# Shaping an antibody Fv against a DUF86 protein

The target is a DUF86 domain-containing protein from Aquificota, possibly just one domain of it. Its site is a helical surface that mixes tyrosines and aliphatic side chains with charged ones.

Target sequence: MTNSLLFLEDMLFRTLSKEIEERHREVLALYSHDLEITNIANSIKRLCDHIFEIYKGIPDPSRKLDENLYSTLYYLLKDMSITLYDLTIAEGEQLYYVISSAYQKLNGAANLLERLML

Starting Fv: VH: EVQLVESGGGLVKPGGSLRLSCAASGFKIKFFNMHWVRQTPEKRLEWVATITGKGGSTYFPDSVKGRFTISRDNAKNSLYLQMNSLRAEDTAVYYCARGGPDTRPDYPGYMEVWGQGTTVTVSS VL: DIVMTQTPLSLSVTPGQPASISCKSSQRVLDPDFLDELNWYLQKPGQSPQLLIYYNFLRFSGVPDRFSGSGSGTDFTLKISRVEAEDVGVYYCMQSLQYPLTFGGGTKVEIK

The predicted pose of the binder on its target:
Amino acid sequence: MTNSLLFLEDMLFRTLSKEIEERHREVLALYSHDLEITNIANSIKRLCDHIFEIYKGIPDPSRKLDENLYSTLYYLLKDMSITLYDLTIAEGEQLYYVISSAYQKLNGAANLLERLML
Amino acid sequence: EVQLVESGGGLVKPGGSLRLSCAASGFKIKFFNMHWVRQTPEKRLEWVATITGKGGSTYFPDSVKGRFTISRDNAKNSLYLQMNSLRAEDTAVYYCARGGPDTRPDYPGYMEVWGQGTTVTVSS
Amino acid sequence: DIVMTQTPLSLSVTPGQPASISCKSSQRVLDPDFLDELNWYLQKPGQSPQLLIYYNFLRFSGVPDRFSGSGSGTDFTLKISRVEAEDVGVYYCMQSLQYPLTFGGGTKVEIK
Repeated sequence: MTNSLLFLEDMLFRTLSKEIEERHREVLALYSHDLEITNIANSIKRLCDHIFEIYKGIPDPSRKLDENLYSTLYYLLKDMSITLYDLTIAEGEQLYYVISSAYQKLNGAANLLERLML
Repeated sequence: EVQLVESGGGLVKPGGSLRLSCAASGFKIKFFNMHWVRQTPEKRLEWVATITGKGGSTYFPDSVKGRFTISRDNAKNSLYLQMNSLRAEDTAVYYCARGGPDTRPDYPGYMEVWGQGTTVTVSS
Repeated sequence: DIVMTQTPLSLSVTPGQPASISCKSSQRVLDPDFLDELNWYLQKPGQSPQLLIYYNFLRFSGVPDRFSGSGSGTDFTLKISRVEAEDVGVYYCMQSLQYPLTFGGGTKVEIK
């Protein structure tokens, strides 16, 4: 079970990483002149890159990861991907609330990641 | 500060009608899915209505469908629940609740912000 | 409709001890993005419900890290690693996968 499950989880993480990269590029393309939005998108991207590195166990393959850790990392990445998507489709004043939600979710994800790294 | 304040609760006889209001502050309701959730005397939580931010689509459980109507007034930043043909089992505390930003209107979503509630009692 | 069943109906917990609350759904609550659309709320005495956990694993802003979710599919657990006096209240799970949105019956947590 563990080997087959690890291959499936790796495929899901790799697919999600590509989804995040695509959405990040889209936000930057739409909002290249808006420092607040590009800073949020870049902060999300950096956080996601850190999560992917934790998942891959680089450079320490002896790190212990449990089932809840894998699920939590995937859910964090997906929540960040949804947040980037929300930035690409928000219209007009709706964007203010999407930005506020993005800050809250980014801060929550960063705090959860710090706990996991302990 | 984001707040939701419900009003309009009271005592009403079976078969009667009542209109609940929810005044929102600190955000514009037009950009969010907005919900009504009731809490029965037995402390069970029951979802009773949703109106989506984009498109204004409405959803109801079978228990209230056809009797309850949800609407909003974006200019007054207020949400409403019109309750008709009230029954004893509609007795509850009624909460309004806000979802996340309505960027995906086909998703129900979880509720992030709740009001303090208004009490509806349906009794002879 | 997706039926959400919570157990136990109530818990009495000594302060500082862990607590676990079970929520079972009548069908899987997994969305197309492979997230469990399972959320946890706390209603403290005299207050309205507040969001604790969304997507089973993610703590909402401001929620202490002693709260965590686990499980998947149809079987979910909310864990409180060390119960504090402020954690007293009724806990509800809710599925947000589809209409009608449905809640569990609630679990009352008290301090011994």

All structures and outcomes here are computed rather than measured, with each verdict reflecting how a structure prediction model judges the interface. Numbering runs sequentially along each chain. Binder residues carry VH or VL, and residues without a prefix belong to the target.

At the start, VH covers E93, Q94 and Y97 and reaches D86, while VL gathers around Y75, K78 and D79. This design is the initial running best.

## Trial 1: VH F31→L and VH K54→R

What happens with a leucine in CDR-H1 and an arginine in CDR-H2?

The model finds the variant far less likely to bind. VH F31 lies against E93, Q94 and Y97, whereas VH K54 only grazes I89 and Q94. The variant cannot be placed reliably. Losing the broad aromatic face is a plausible cause, though neither change is tested alone.

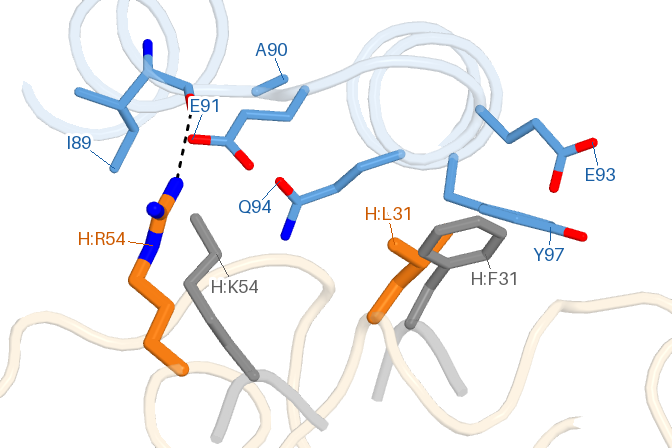
VH F31→L and VH K54→R near I89, E93, Q94 and Y97, with old side chains gray, new ones orange and target residues blue. These views use one predicted model apiece and draw its polar contacts as dashes; the text counts only contacts that most of the models share.

## Trial 2: VH K54→Q and VL D33→Y

How does the Fv fare when a charged residue in CDR-H2 and another in CDR-L1 turn neutral?

By the model, it is less likely to bind. VH position 54 stays marginal. VL Y33 still rests on K78, but the aspartate's salt bridge to that lysine and its backbone hydrogen bond to Y74 are gone. Packing alone may be a poor substitute for the charge pair.

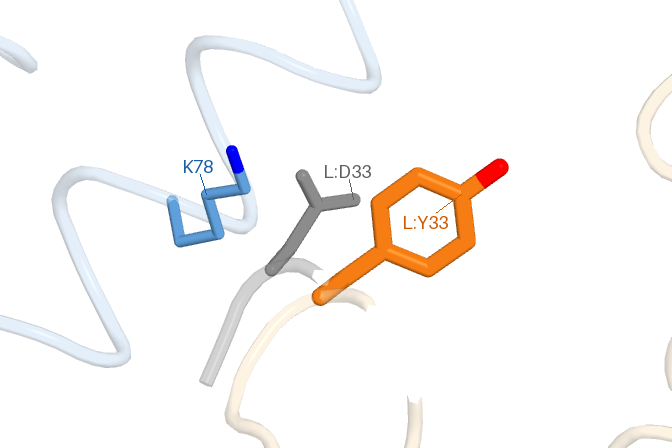
VL D33→Y beside K78.

## Trial 3: VL L58→E

What does a carboxylate do in place of this CDR-L2 leucine?

Binding becomes far less likely, according to the model. VL L58 nestles against Y75, L76 and D79, and the variant has no dependable bound structure. Glutamate would put a charge among nonpolar side chains and next to another acid, which probably explains the loss.

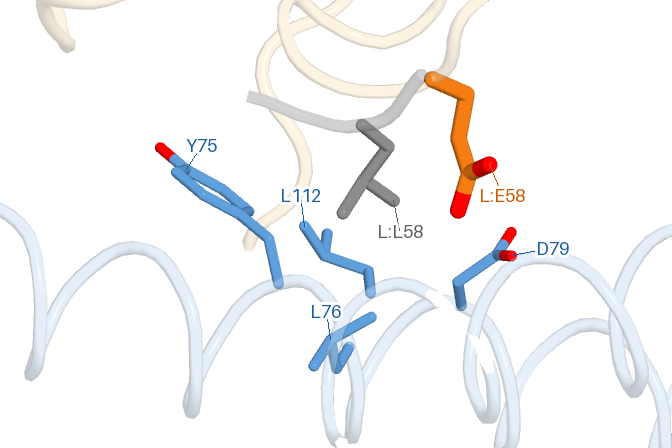
VL L58→E with Y75, L76, D79 and L112.

## Trial 4: VL F57→S and VL L58→V

What if two neighboring CDR-L2 side chains shrink?

The model rates this pair far less likely to bind. VL F57 covers S71 and Y75, and VL L58 extends that cover to L76 and D79. No trustworthy arrangement emerges for the variant. Serine and valine may offer too little nonpolar surface, but their effects cannot be separated.

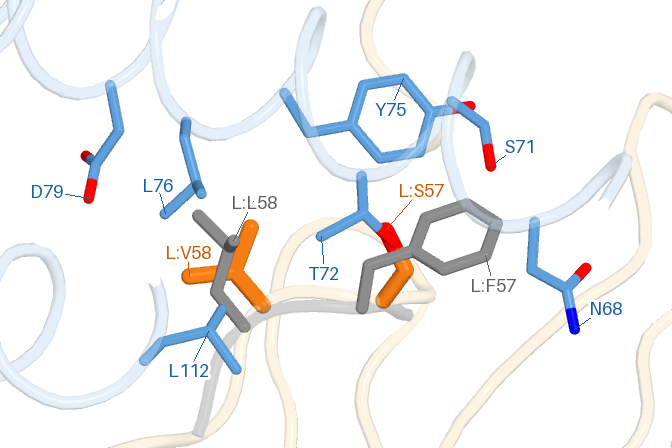
VL F57→S and VL L58→V near S71, Y75, L76 and D79.

## Trial 5: VL F57→L

How does leucine compare with phenylalanine at this CDR-L2 position?

It makes the Fv more likely to bind, by the model, and the change is carried forward. VL L57 meets S71 and Y75 just as the ring does, so the contacts do not explain the gain. A smaller hydrophobic side chain may simply fit the helix more comfortably.

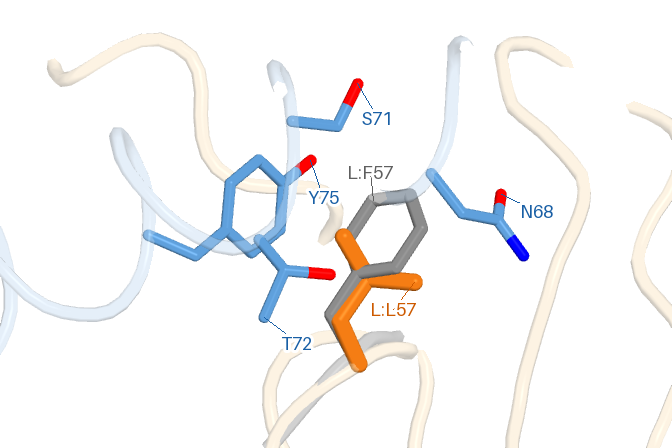
VL F57→L with N68, S71, T72 and Y75.

## Trial 6: VL Y54→S and VL L57→Y

What follows from removing a framework tyrosine and adding one in CDR-L2?

In the model, the variant is far less likely to bind than the running best. VL Y54 presses on D79 and hydrogen-bonds to it, while VL L57 contacts S71 and Y75. The variant's placement is uncertain. Serine may be too short to reach D79, and the new tyrosine restores a ring where leucine outperforms phenylalanine.

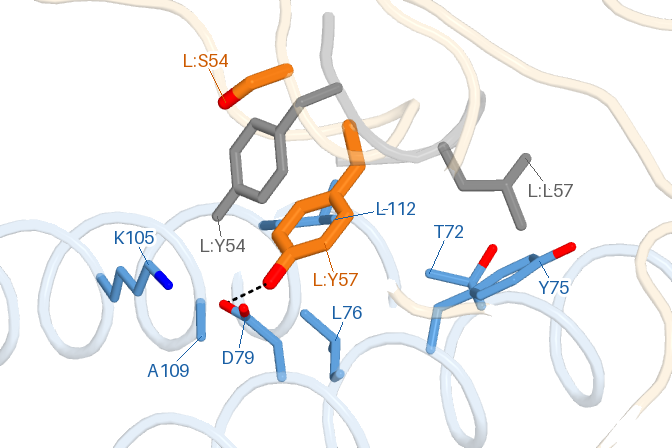
VL Y54→S and VL L57→Y near T72, Y75, D79 and K105.

## Trial 7: VL D36→N and VL R59→Q

What is the effect of swapping charges in CDR-L1 and CDR-L2 for amides?

The model considers binding about equally likely, so the running best stands. VL N36 keeps both the backbone and side-chain hydrogen bonds to Y75, suggesting that they need no negative charge. VL position 59 trades packing against L112 for a faint touch on R115.

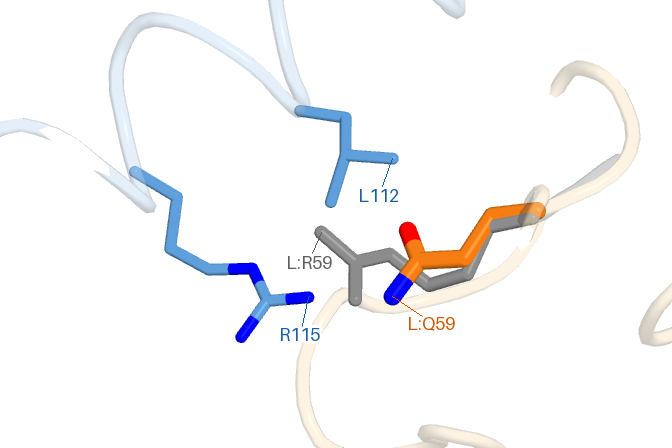
VL R59→Q beside L112 and R115.

## Trial 8: VH K28→N and VL D33→I

How do asparagine in CDR-H1 and isoleucine in CDR-L1 perform together?

They leave the Fv far less likely to bind, by the model. In the running best, VH K28 forms a salt bridge with E93 and VL D33 forms one with K78. Neither replacement can pair charges, which may be why the model settles on no reliable complex.

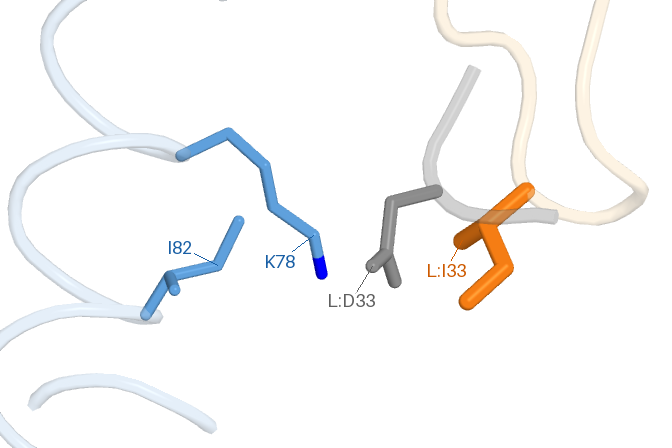
VL D33→I near K78 and I82, with the variant laid onto the earlier design's pose.

## Trial 9: VH F31→L and VL L58→N

What comes of leucine in CDR-H1 combined with asparagine in CDR-L2?

The model calls binding far less likely. The original residues pack around Y97 and Y75 respectively, and the variant is too uncertainly placed to assign contacts. Both hydrophobic patches may suffer, one losing a ring and the other gaining a polar amide.

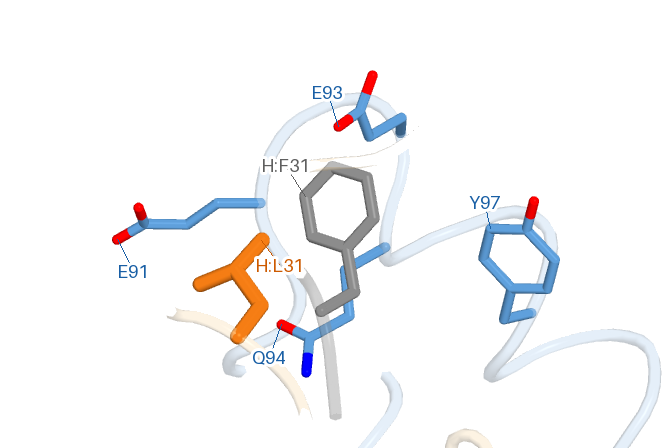
VH F31→L with E91, E93, Q94 and Y97.

## Trial 10: VH K28→L and VH F32→Y

What if CDR-H1 loses a charge and gains a hydroxyl?

This variant is far less likely to bind, in the model's view. VH K28 pairs with E93, and both original residues lean on Y97. With no credible structure for the variant, the lost salt bridge is a reasonable suspect, although the hydroxyl could also crowd Y97.

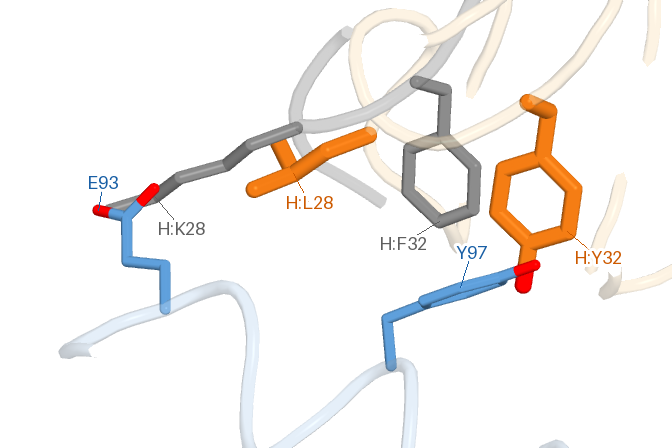
VH K28→L and VH F32→Y beside E93 and Y97.

## Trial 11: VL N56→A

What does trimming a CDR-L2 asparagine to alanine do?

By the model, the Fv is more likely to bind, and it becomes the running best. Neither residue contacts the target steadily, but neighboring VL Y55 shifts its packing from Y75 to D79. The benefit is presumably indirect, perhaps through the shape of the loop.

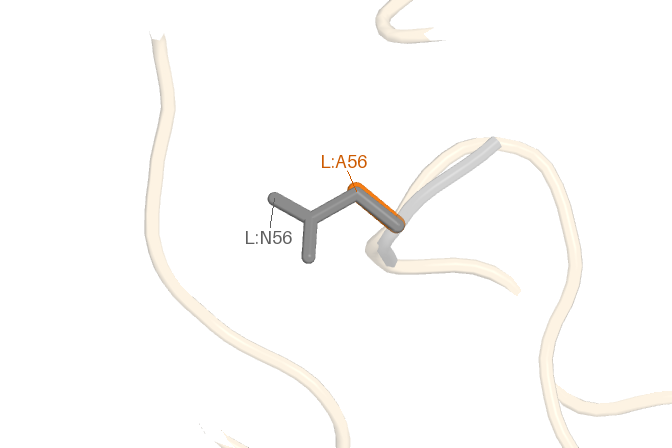
VL N56→A, with no target residue close enough to draw.

## Trial 12: VH K28→N and VL Y54→R

How does the Fv respond when CDR-H1 gives up a positive charge and the VL framework acquires one?

It is far less likely to bind, the model predicts. VH N28 keeps the backbone hydrogen bond to Y97 but loses the salt bridge to E93. VL R54 replaces the tyrosine's hydrogen bond to D79 with a salt bridge, yet also sits close to positively charged K105.

Elsewhere, VH Y110 loses a hydrogen bond to K105, and VL Y55 comes away from D79. Repulsion and these losses may outweigh the new charge pair.

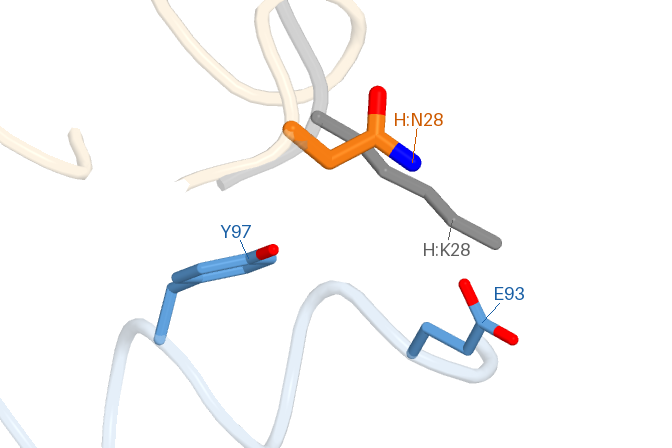
VH K28→N with E93 and Y97.

## Trial 13: VH G100→Q and VH P101→V

What happens when glutamine and valine replace glycine and proline in CDR-H3?

The model judges the variant more likely to bind, and both changes are kept. VH Q100 brushes K105, where glycine has no steady contact. VH V101 retains the proline's packing on Y97 and V98 and exchanges S101 for Q94, which VH T103 now also meets.

Contacts from VH R104 to I82 and from CDR-L1 to Y74 drop away. CDR-H3 may seat better overall, but neither change can take the credit alone.

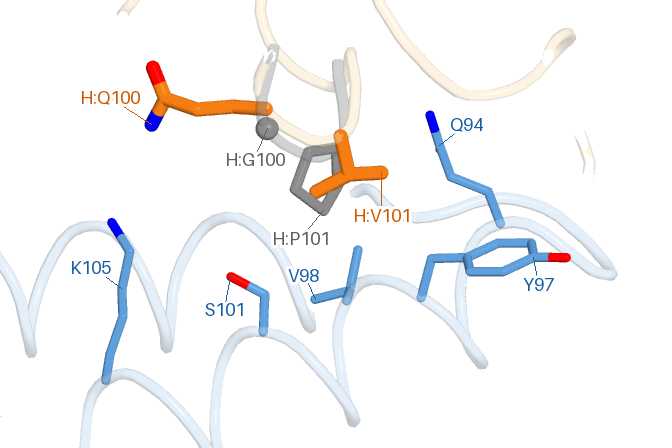
VH G100→Q and VH P101→V near Q94, Y97, V98, S101 and K105.

## Trial 14: VH R104→Q and VL D36→L

What results from glutamine in CDR-H3 and leucine in CDR-L1?

Binding is far less likely, by the model. VH R104 only skims I82 and D86 in the running best, and glutamine lies against Y85 instead. VL L36 packs against Y75 but cannot make the aspartate's hydrogen bond. The salt bridge from VL D33 to K78 and the contact from VH T103 to Q94 also vanish.

Since asparagine is tolerated at VL position 36 in trial 7, lost hydrogen bonding is a plausible cause, though the VH change may contribute.

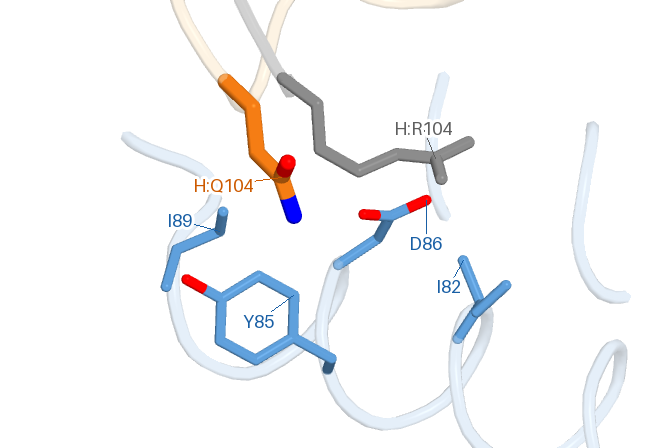
VH R104→Q with I82, Y85, D86 and I89.

## Trial 15: VL F34→G and VL F60→Y

What if a CDR-L1 phenylalanine becomes glycine and a CDR-L2 phenylalanine becomes tyrosine?

The variant is more likely to bind, according to the model, and becomes the running best. VL F60 hardly reaches Q104, whereas tyrosine packs against it and adds a hydrogen bond. VL position 34 goes from a backbone hydrogen bond with Y75 to a glancing contact, and VH V101 leaves Q94. The new hydroxyl is an appealing explanation, but the glycine's share is unknown.

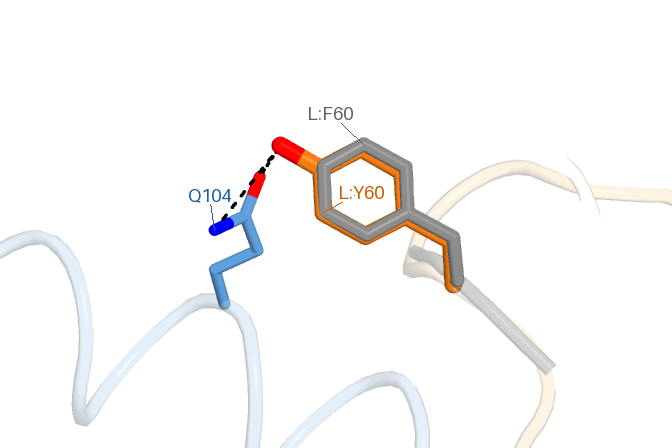
VL F60→Y beside Q104.

## The best design

The overall best carries VH G100→Q, VH P101→V, VL F34→G, VL N56→A, VL F57→L and VL F60→Y. By the model, it is far more likely to bind than the start, and its interface is predicted with confidence.

Final Fv: VH: EVQLVESGGGLVKPGGSLRLSCAASGFKIKFFNMHWVRQTPEKRLEWVATITGKGGSTYFPDSVKGRFTISRDNAKNSLYLQMNSLRAEDTAVYYCARGQVDTRPDYPGYMEVWGQGTTVTVSS VL: DIVMTQTPLSLSVTPGQPASISCKSSQRVLDPDGLDELNWYLQKPGQSPQLLIYYALLRYSGVPDRFSGSGSGTDFTLKISRVEAEDVGVYYCMQSLQYPLTFGGGTKVEIK

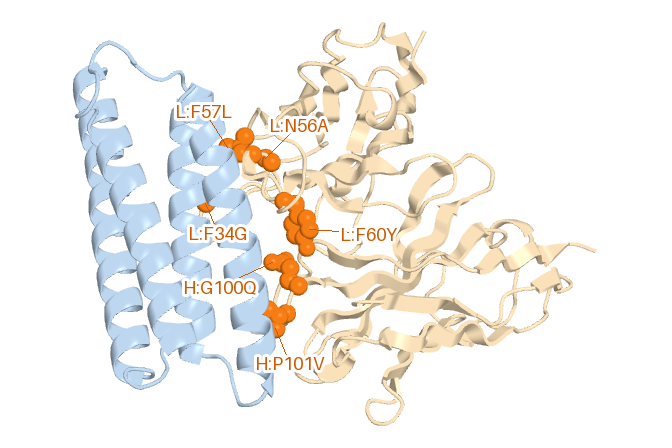
The whole final complex, with the target pale blue, the binder pale orange and side chains that differ from the start as orange spheres.

## What this target wants from a binder

The predictions favor hydrophobic cover over two target tyrosines. Around Y75, that means leucines at VL positions 57 and 58, each supported by a single-change trial. Around Y97, it means the rings of VH F27, VH F31 and VH F32, alongside VH V101.

They also favor matched polar partners, although this evidence comes from paired changes. VH K28 supplies a positive charge for E93, and VL D33 a negative one for K78. Aspartate or asparagine at VL position 36 hydrogen-bonds to Y75, while VL Y54 and VL Y60 do so to D79 and Q104. In the final model, VH T103 and VH R104 engage D86. Away from direct contact, alanine is preferred to asparagine at VL position 56.

The predictions argue most directly against an acid at VL position 58. They also caution against shrinking or adding polarity to the CDR-L2 leucines, removing the VH F31 ring, neutralizing the partners of E93 and K78, or placing a positive charge beside K105.